The target was a PspA-associated domain-containing protein from Thermoleophilia.

Target sequence: MIVRVLGEGQFRLDDTVFNGANAIDERLQAAVEANDAAAFDAALNELVALITDQGERVPDAEIVQSDAIVPGTGTSLEEIHSLLADDGLIPG

Starting minibinder: MKIKEKFKKFFKFLIKQSKKSKKEIEKLLKELEGMDEDTIVDVHFMLNIADSAYKVLKEAGELTEEQSVFFLYFMIKIDKKLKELRKKQ

In silico complex, binder last:
Amino acid sequence: MIVRVLGEGQFRLDDTVFNGANAIDERLQAAVEANDAAAFDAALNELVALITDQGERVPDAEIVQSDAIVPGTGTSLEEIHSLLADDGLIPG
Amino acid sequence: MKIKEKFKKFFKFLIKQSKKSKKEIEKLLKELEGMDEDTIVDVHFMLNIADSAYKVLKEAGELTEEQSVFFLYFMIKIDKKLKELRKKQ
Repeated sequence: MIVRVLGEGQFRLDDTVFNGANAIDERLQAAVEANDAAAFDAALNELVALITDQGERVPDAEIVQSDAIVPGTGTSLEEIHSLLADDGLIPG
Repeated sequence: MKIKEKFKKFFKFLIKQSKKSKKEIEKLLKELEGMDEDTIVDVHFMLNIADSAYKVLKEAGELTEEQSVFFLYFMIKIDKKLKELRKKQ
């Protein structure tokens, strides 16, 4: 499983780390649906930290396709709502 | 308008707004101009260019919320194109 984190690059995740990331992503989706900015910020920070700390960074010269894209830390819930309203680009 | 051309226009705008990151973003724009958006290797490199530009601006404190949304939008569009190109091969 390969995930790109905006501003951080690509990371290879084993099954254990990927399952942990999916659990956090469910909390992210719930925070978006509840319009809960504090829960969104906490879950996003936790998701990025899990990926960057436990994932293996893929070198930039290695040509591999990402299975998913994660916003970088500091992306606000309001920005996510703007993206969803425009064309629904966020996978999931 | 093709995704590459939208990216180039966005980079030119970033250069005009940047006080600290201008030279680095100009270097990345030159690399972007050389990219062929119909090849897997170059489209992958366009994603790396976007990540680099985002990081440079964020670390310099020169990234607005609107610019962050544009980066995320462009990254998603380019990644979709990369997936489409891989399916054709």

Every structure and outcome here was computed, and none was confirmed by experiment.

The first design made the replacement E65S in the binder's fourth helix, where Glu65 lay against the target's Glu79. Predicted binding improved. Ser65 formed a hydrogen bond to that glutamate, probably turning a repulsion into an attraction, and this design became the current lead.

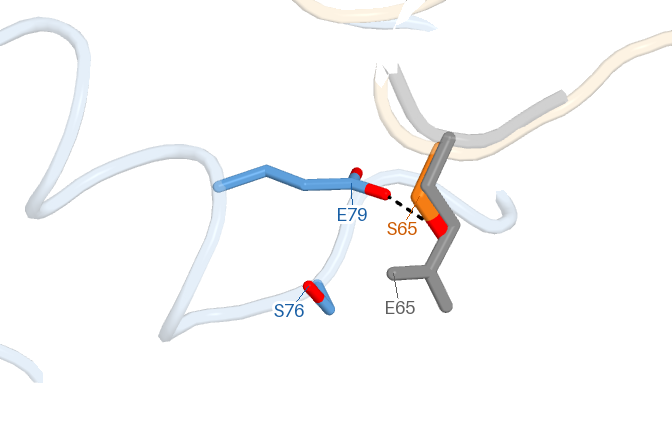
E65S beside target Ser76 and Glu79, with the old side chain gray, the new one orange and target residues blue. Only one of the repeated predictions is pictured each time, with dashes for its possible hydrogen bonds; some don't hold up in repeat predictions, and the text doesn't count them.

Further along that helix, R86L replaced an arginine that rested on target Gln65 and hydrogen-bonded to it. Predicted binding was unchanged, so the current lead stood. Leu86 kept the contact without the bond, while gains and losses elsewhere may have balanced.

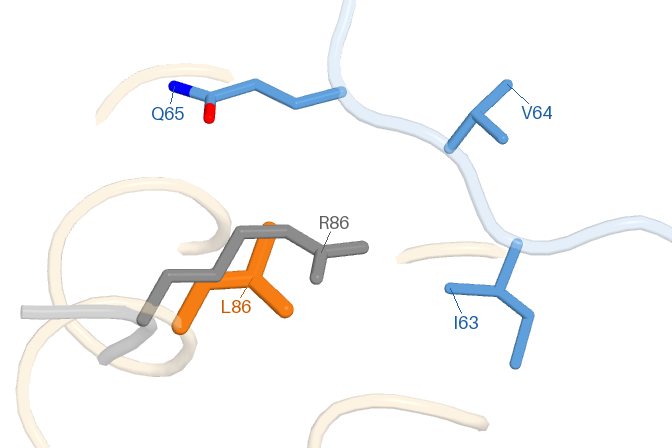
R86L near target Ile63, Val64 and Gln65.

Next came L47A, S68R and D79N together. Binder Leu47 had leaned on target Arg4, Ser68 had grazed target Glu79, and Asp79 had rested on target Ile69. The predicted effect was positive, and all three were carried forward. Ala47 hardly reached Arg4, but Arg68 made a salt bridge to Glu79, and Asn79 added a hydrogen bond to the backbone of target Ser66. These polar contacts plausibly helped, though no replacement could be credited alone.

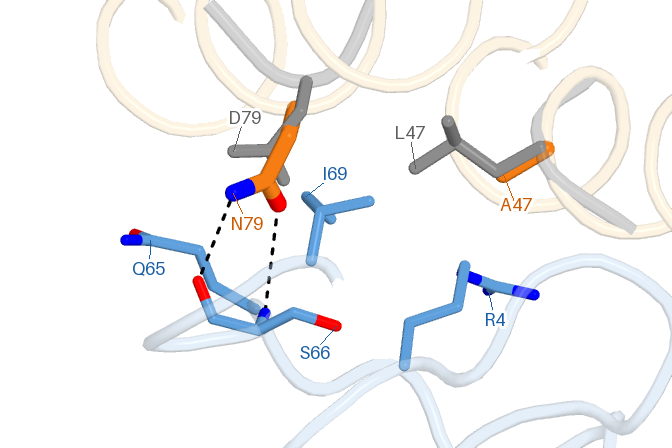
D79N and L47A with target Arg4, Gln65, Ser66 and Ile69.

Y73K exchanged a tyrosine lying against target Leu83. The model saw no real difference, and Tyr73 stayed. Lysine touched the same leucine, suggesting that its hydrocarbon stem could stand in for the ring.

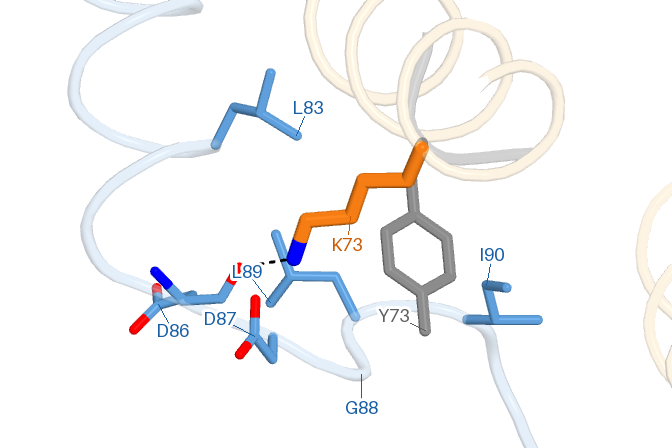
Y73K among target residues including Leu83, Asp87 and Leu89.

Another design combined K6R, H44Q and N48W. Binder Lys6 had no stable partner, His44 touched target Ile63 and bonded to the backbone of target Asp60 and Glu62, and Asn48 bonded to target Arg4 and the Asp60 backbone. Predicted binding was reduced, and the set was dropped. Gln44 now bonded to target Gln10 and the Val64 backbone, while Trp48 bonded to Asp60. The original hydrogen bonds may have suited this loop better.

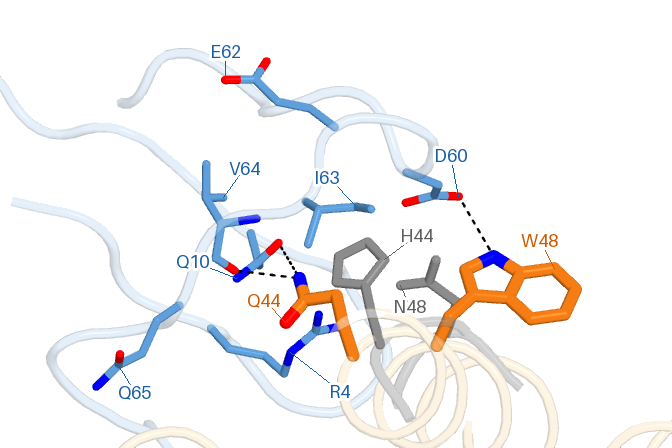
H44Q and N48W with target Arg4, Gln10, Asp60 and Glu62 through Gln65.

F70Y, F71M and R86I changed loosely engaged positions: binder Phe70 had no lasting contact, Phe71 brushed target Leu6, and Arg86 by now only skimmed target Ile63 through Gln65. The predicted effect was neutral, and none was kept. Ile86 settled against Gln65, while the other two gained no contacts.

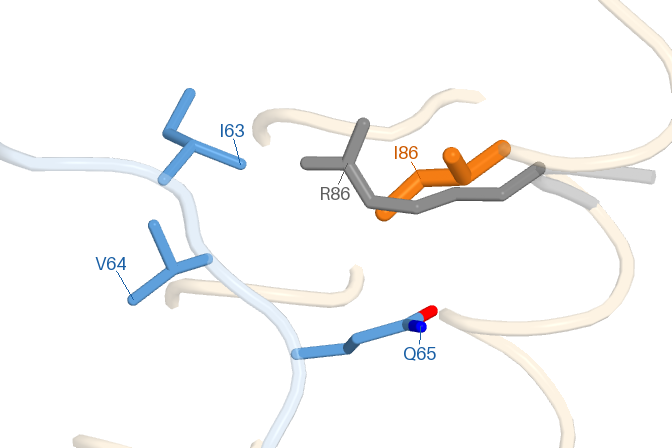
R86I near target Ile63, Val64 and Gln65.

R86L was then tried alone on that loosely held arginine. By the model, this design was more likely to bind, and it became the current lead. Leu86 nestled against target Gln65. Unlike in the earlier attempt, the arginine had no hydrogen bond left to lose, which may explain why the same replacement fared differently.

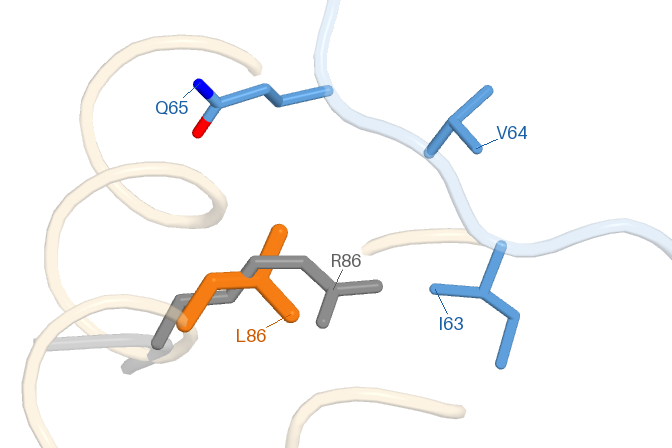
R86L beside the target loop from Ile63 to Gln65.

K6A, A47D and L82S followed. Binder Lys6 was unengaged, Ala47 just reached target Arg4, and Leu82 lay on target Gln65. The predicted effect was negative, and the current lead held. Asp47 gained a salt bridge to Arg4 and Ser82 still met Gln65, but binder Val41 lost target Ile63, and binder Met75 and Ile76 lost target Ile69. The lost hydrophobic packing may have outweighed the new charge pair.

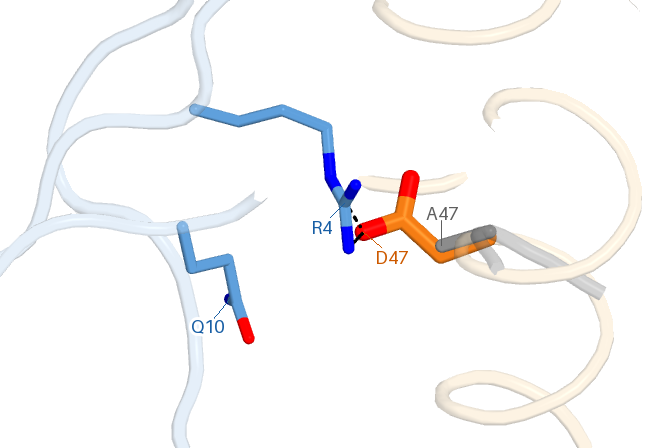
A47D with target Arg4 and Gln10.

In the binder's first helix, F13K replaced a phenylalanine with no persistent target contact. Predicted binding stayed level, and Phe13 remained. The lysine found no partner either, presumably lying outside the interface.

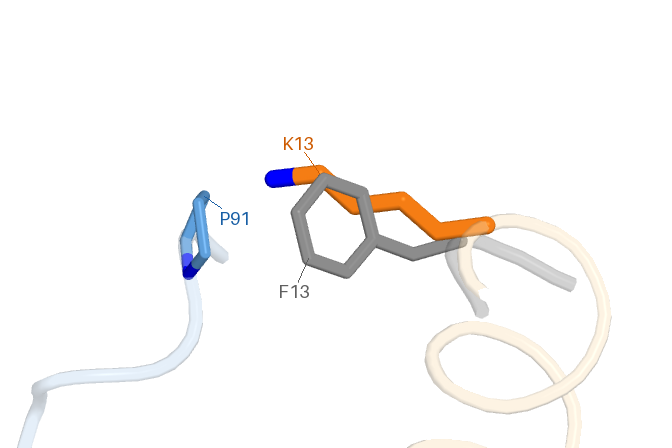
F13K with target Pro91.

Y54R, K83R and L86Y came as a group. Binder Tyr54 had covered target Leu6 and Gly7, while Lys83 and Leu86 both met target Gln65. Predicted binding was sharply reduced, and the group was discarded. The model could not place this binder reliably, leaving no contacts to interpret. Putting a charge beside Leu6 was one possible cause, but it was never tested alone.

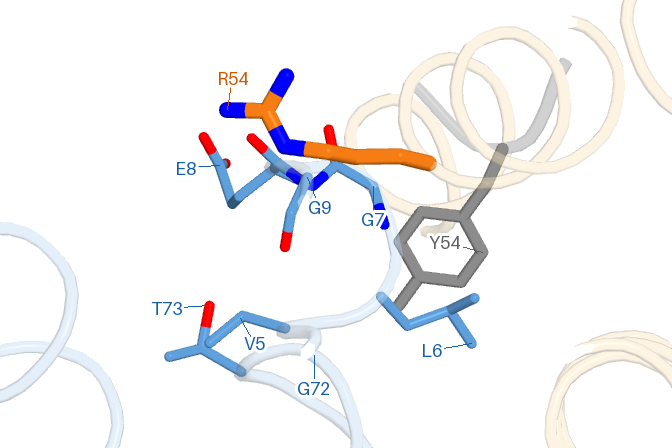
Y54R laid onto the earlier design's pose, with target Val5 through Gly9, Gly72 and Thr73.

The next design carried F13I, R68E and K83Y. Binder Phe13 had no partner, Arg68 paired with target Glu79, and Lys83 touched target Gln65. It was less likely to bind, by the model, and was set aside. Glu68 bonded to target Thr75 but brought its negative charge close to Glu79, while Tyr83 kept Gln65 and binder Leu86 lost it. The charge reversal seemed the likeliest cause, although it was not isolated.

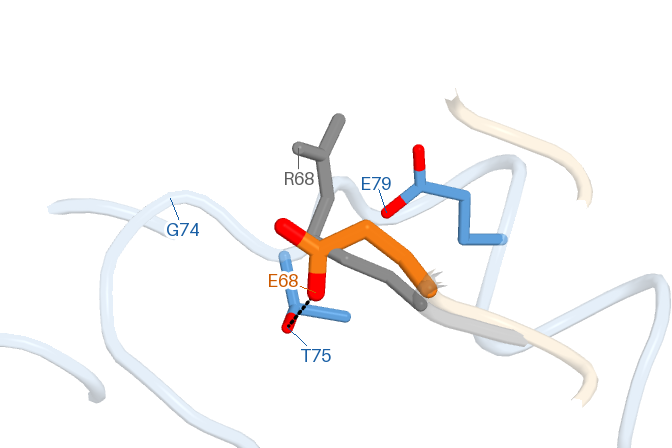
R68E with target Gly74, Thr75 and Glu79.

M75Q altered a methionine in contact with target Arg4, Leu6 and Ile69. Predicted binding improved, and the replacement joined the current lead. Gln75 retained Arg4 and Leu6 but gave up Ile69. A polar amide might sit more comfortably near the arginine, but the contacts did not explain the gain.

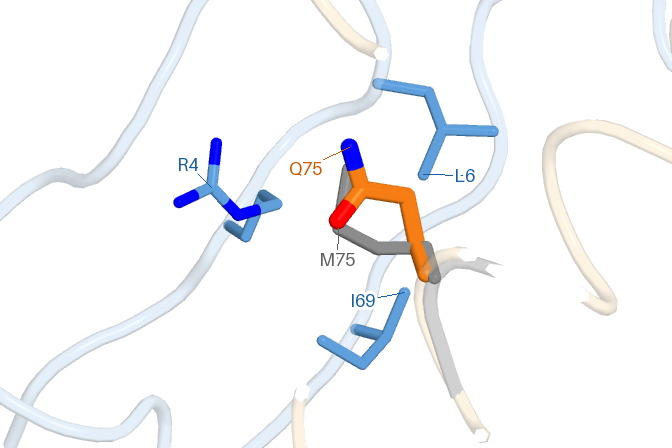
M75Q with target Arg4, Leu6 and Ile69.

L72Y enlarged a leucine seated among target Leu6, Pro71 and Leu83. The predicted effect was negative, so Leu72 stayed. Tyr72 kept those neighbors and added target Ile69, including a hydrogen bond to its backbone. Despite the added contacts, this hydrophobic patch may have preferred a smaller, nonpolar side chain.

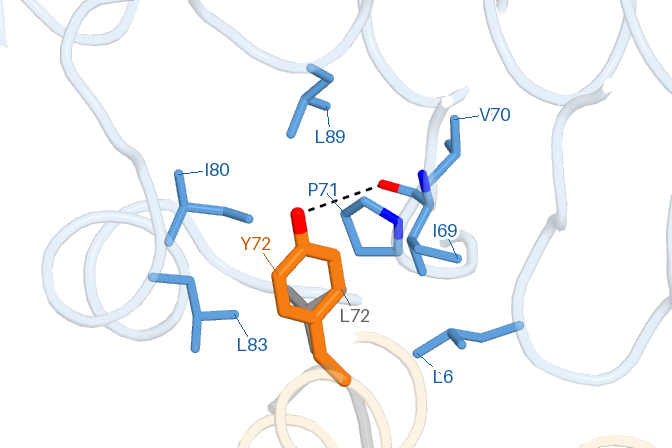
L72Y among target residues including Leu6, Ile69, Pro71 and Leu83.

F13K returned on the updated lead, where binder Phe13 still lacked a regular partner. Predicted binding was again unchanged, and the replacement was left out. Lys13 likewise made no lasting contact.

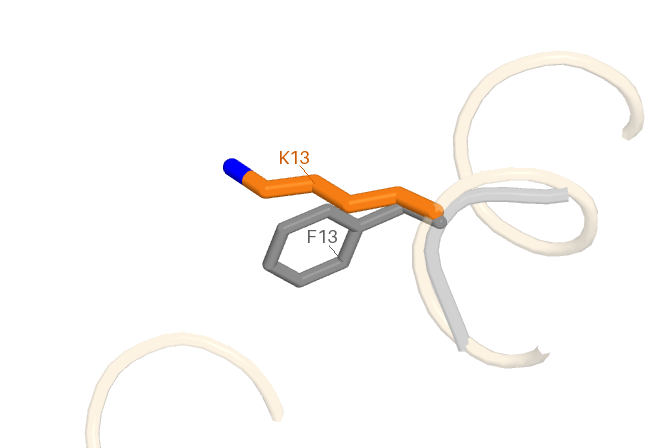
F13K, with no target residue close enough to be drawn.

F11L, H44K and L72Y were then combined. Binder Phe11 was unengaged, His44 held the target loop at Asp60, Glu62 and Ile63, and Leu72 occupied its hydrophobic patch. The model made this design less likely to bind, and the current lead stood. Lys44 bonded to target Gln10 and the Glu62 backbone but lost the bond to Asp60, while Tyr72 again reached target Ile69. Since L72Y had been unfavorable alone, the lysine was not necessarily to blame.

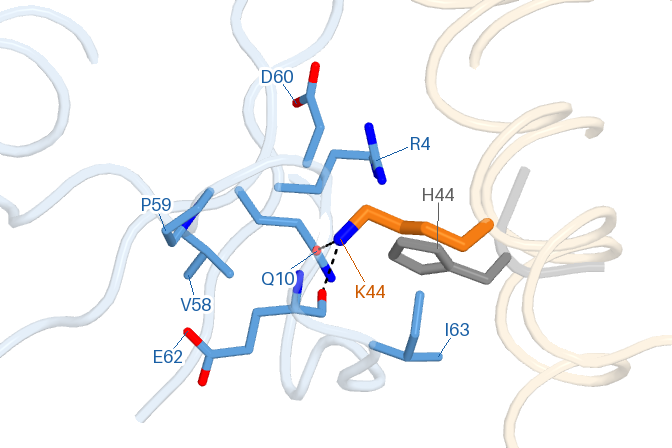
H44K among target residues including Gln10, Asp60, Glu62 and Ile63.

D51Y replaced a third-helix aspartate that formed a salt bridge with target Arg4 and hydrogen bonds to the backbone of target Gly7 and Gly9. The predicted effect was strongly negative, and Asp51 was retained. No dependable arrangement of the complex emerged. A bulky, neutral ring probably could not reproduce the small carboxylate's network.

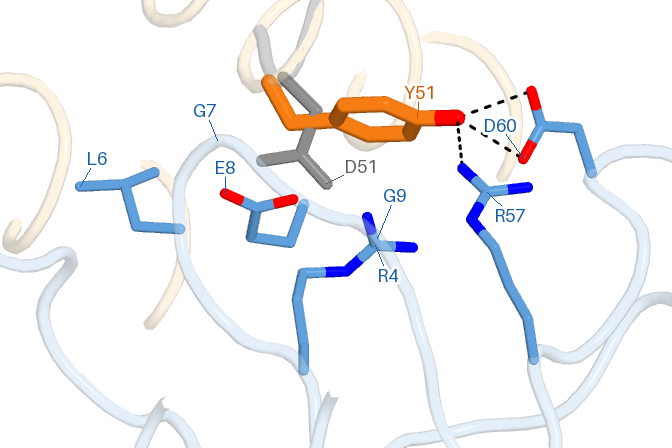
D51Y with target residues including Arg4 and Leu6 through Gly9.

S65T added a methyl group to the serine hydrogen-bonded to target Glu79. Predicted binding was greatly reduced, and Ser65 stayed. Thr65 kept the bond and also pressed against Glu79, while binder Val69 gained target Leu83. These contacts did not account for so large a drop.

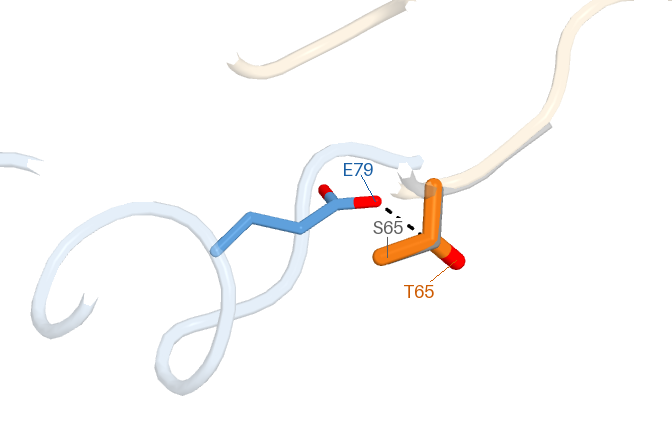
S65T beside target Glu79.

The best design overall therefore carried L47A, E65S, S68R, M75Q, D79N and R86L. Its predicted binding was far better than that of the start, and its interface was modelled with confidence.

Final sequence: MKIKEKFKKFFKFLIKQSKKSKKEIEKLLKELEGMDEDTIVDVHFMANIADSAYKVLKEAGELTSEQRVFFLYFQIKINKKLKELLKKQ

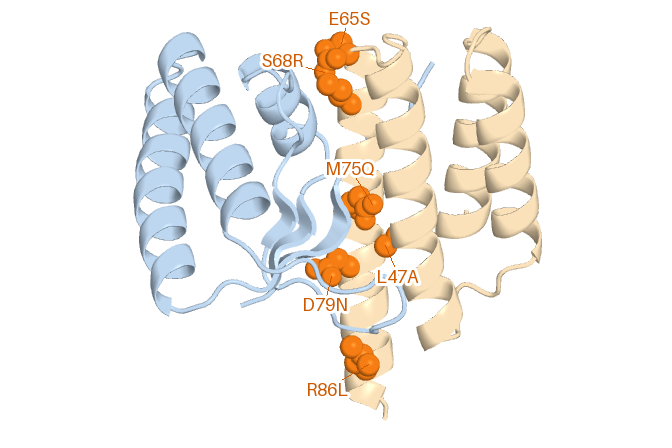
The whole final complex, with the target pale blue, the binder pale orange and side chains that differ from the start as orange spheres.

So what did this target want from a binder? On the binder's third helix, the predictions favored a small acid, Asp51, facing target Arg4 and the nearby glycine backbone. They also favored keeping polar His44 and Asn48 along the target's Asp60 loop and aromatic Tyr54 over target Leu6, though those positions were changed only in combinations.

On the fourth helix, they favored small, neutral Ser65 and positive Arg68 opposite target Glu79, aliphatic Leu72 in the hydrophobic patch, and the amide of Gln75 beside target Arg4. Asn79 at the backbone of target Ser66 and Leu86 against target Gln65 extended that face, although Arg68 and Asn79 had arrived together with Ala47.

The predictions argued against acids near target Glu79, tyrosine at binder position 51 or 72, and threonine at binder position 65. An added contact was not enough to improve predicted binding; what seemed to count was a side chain whose size and charge suited its neighbors.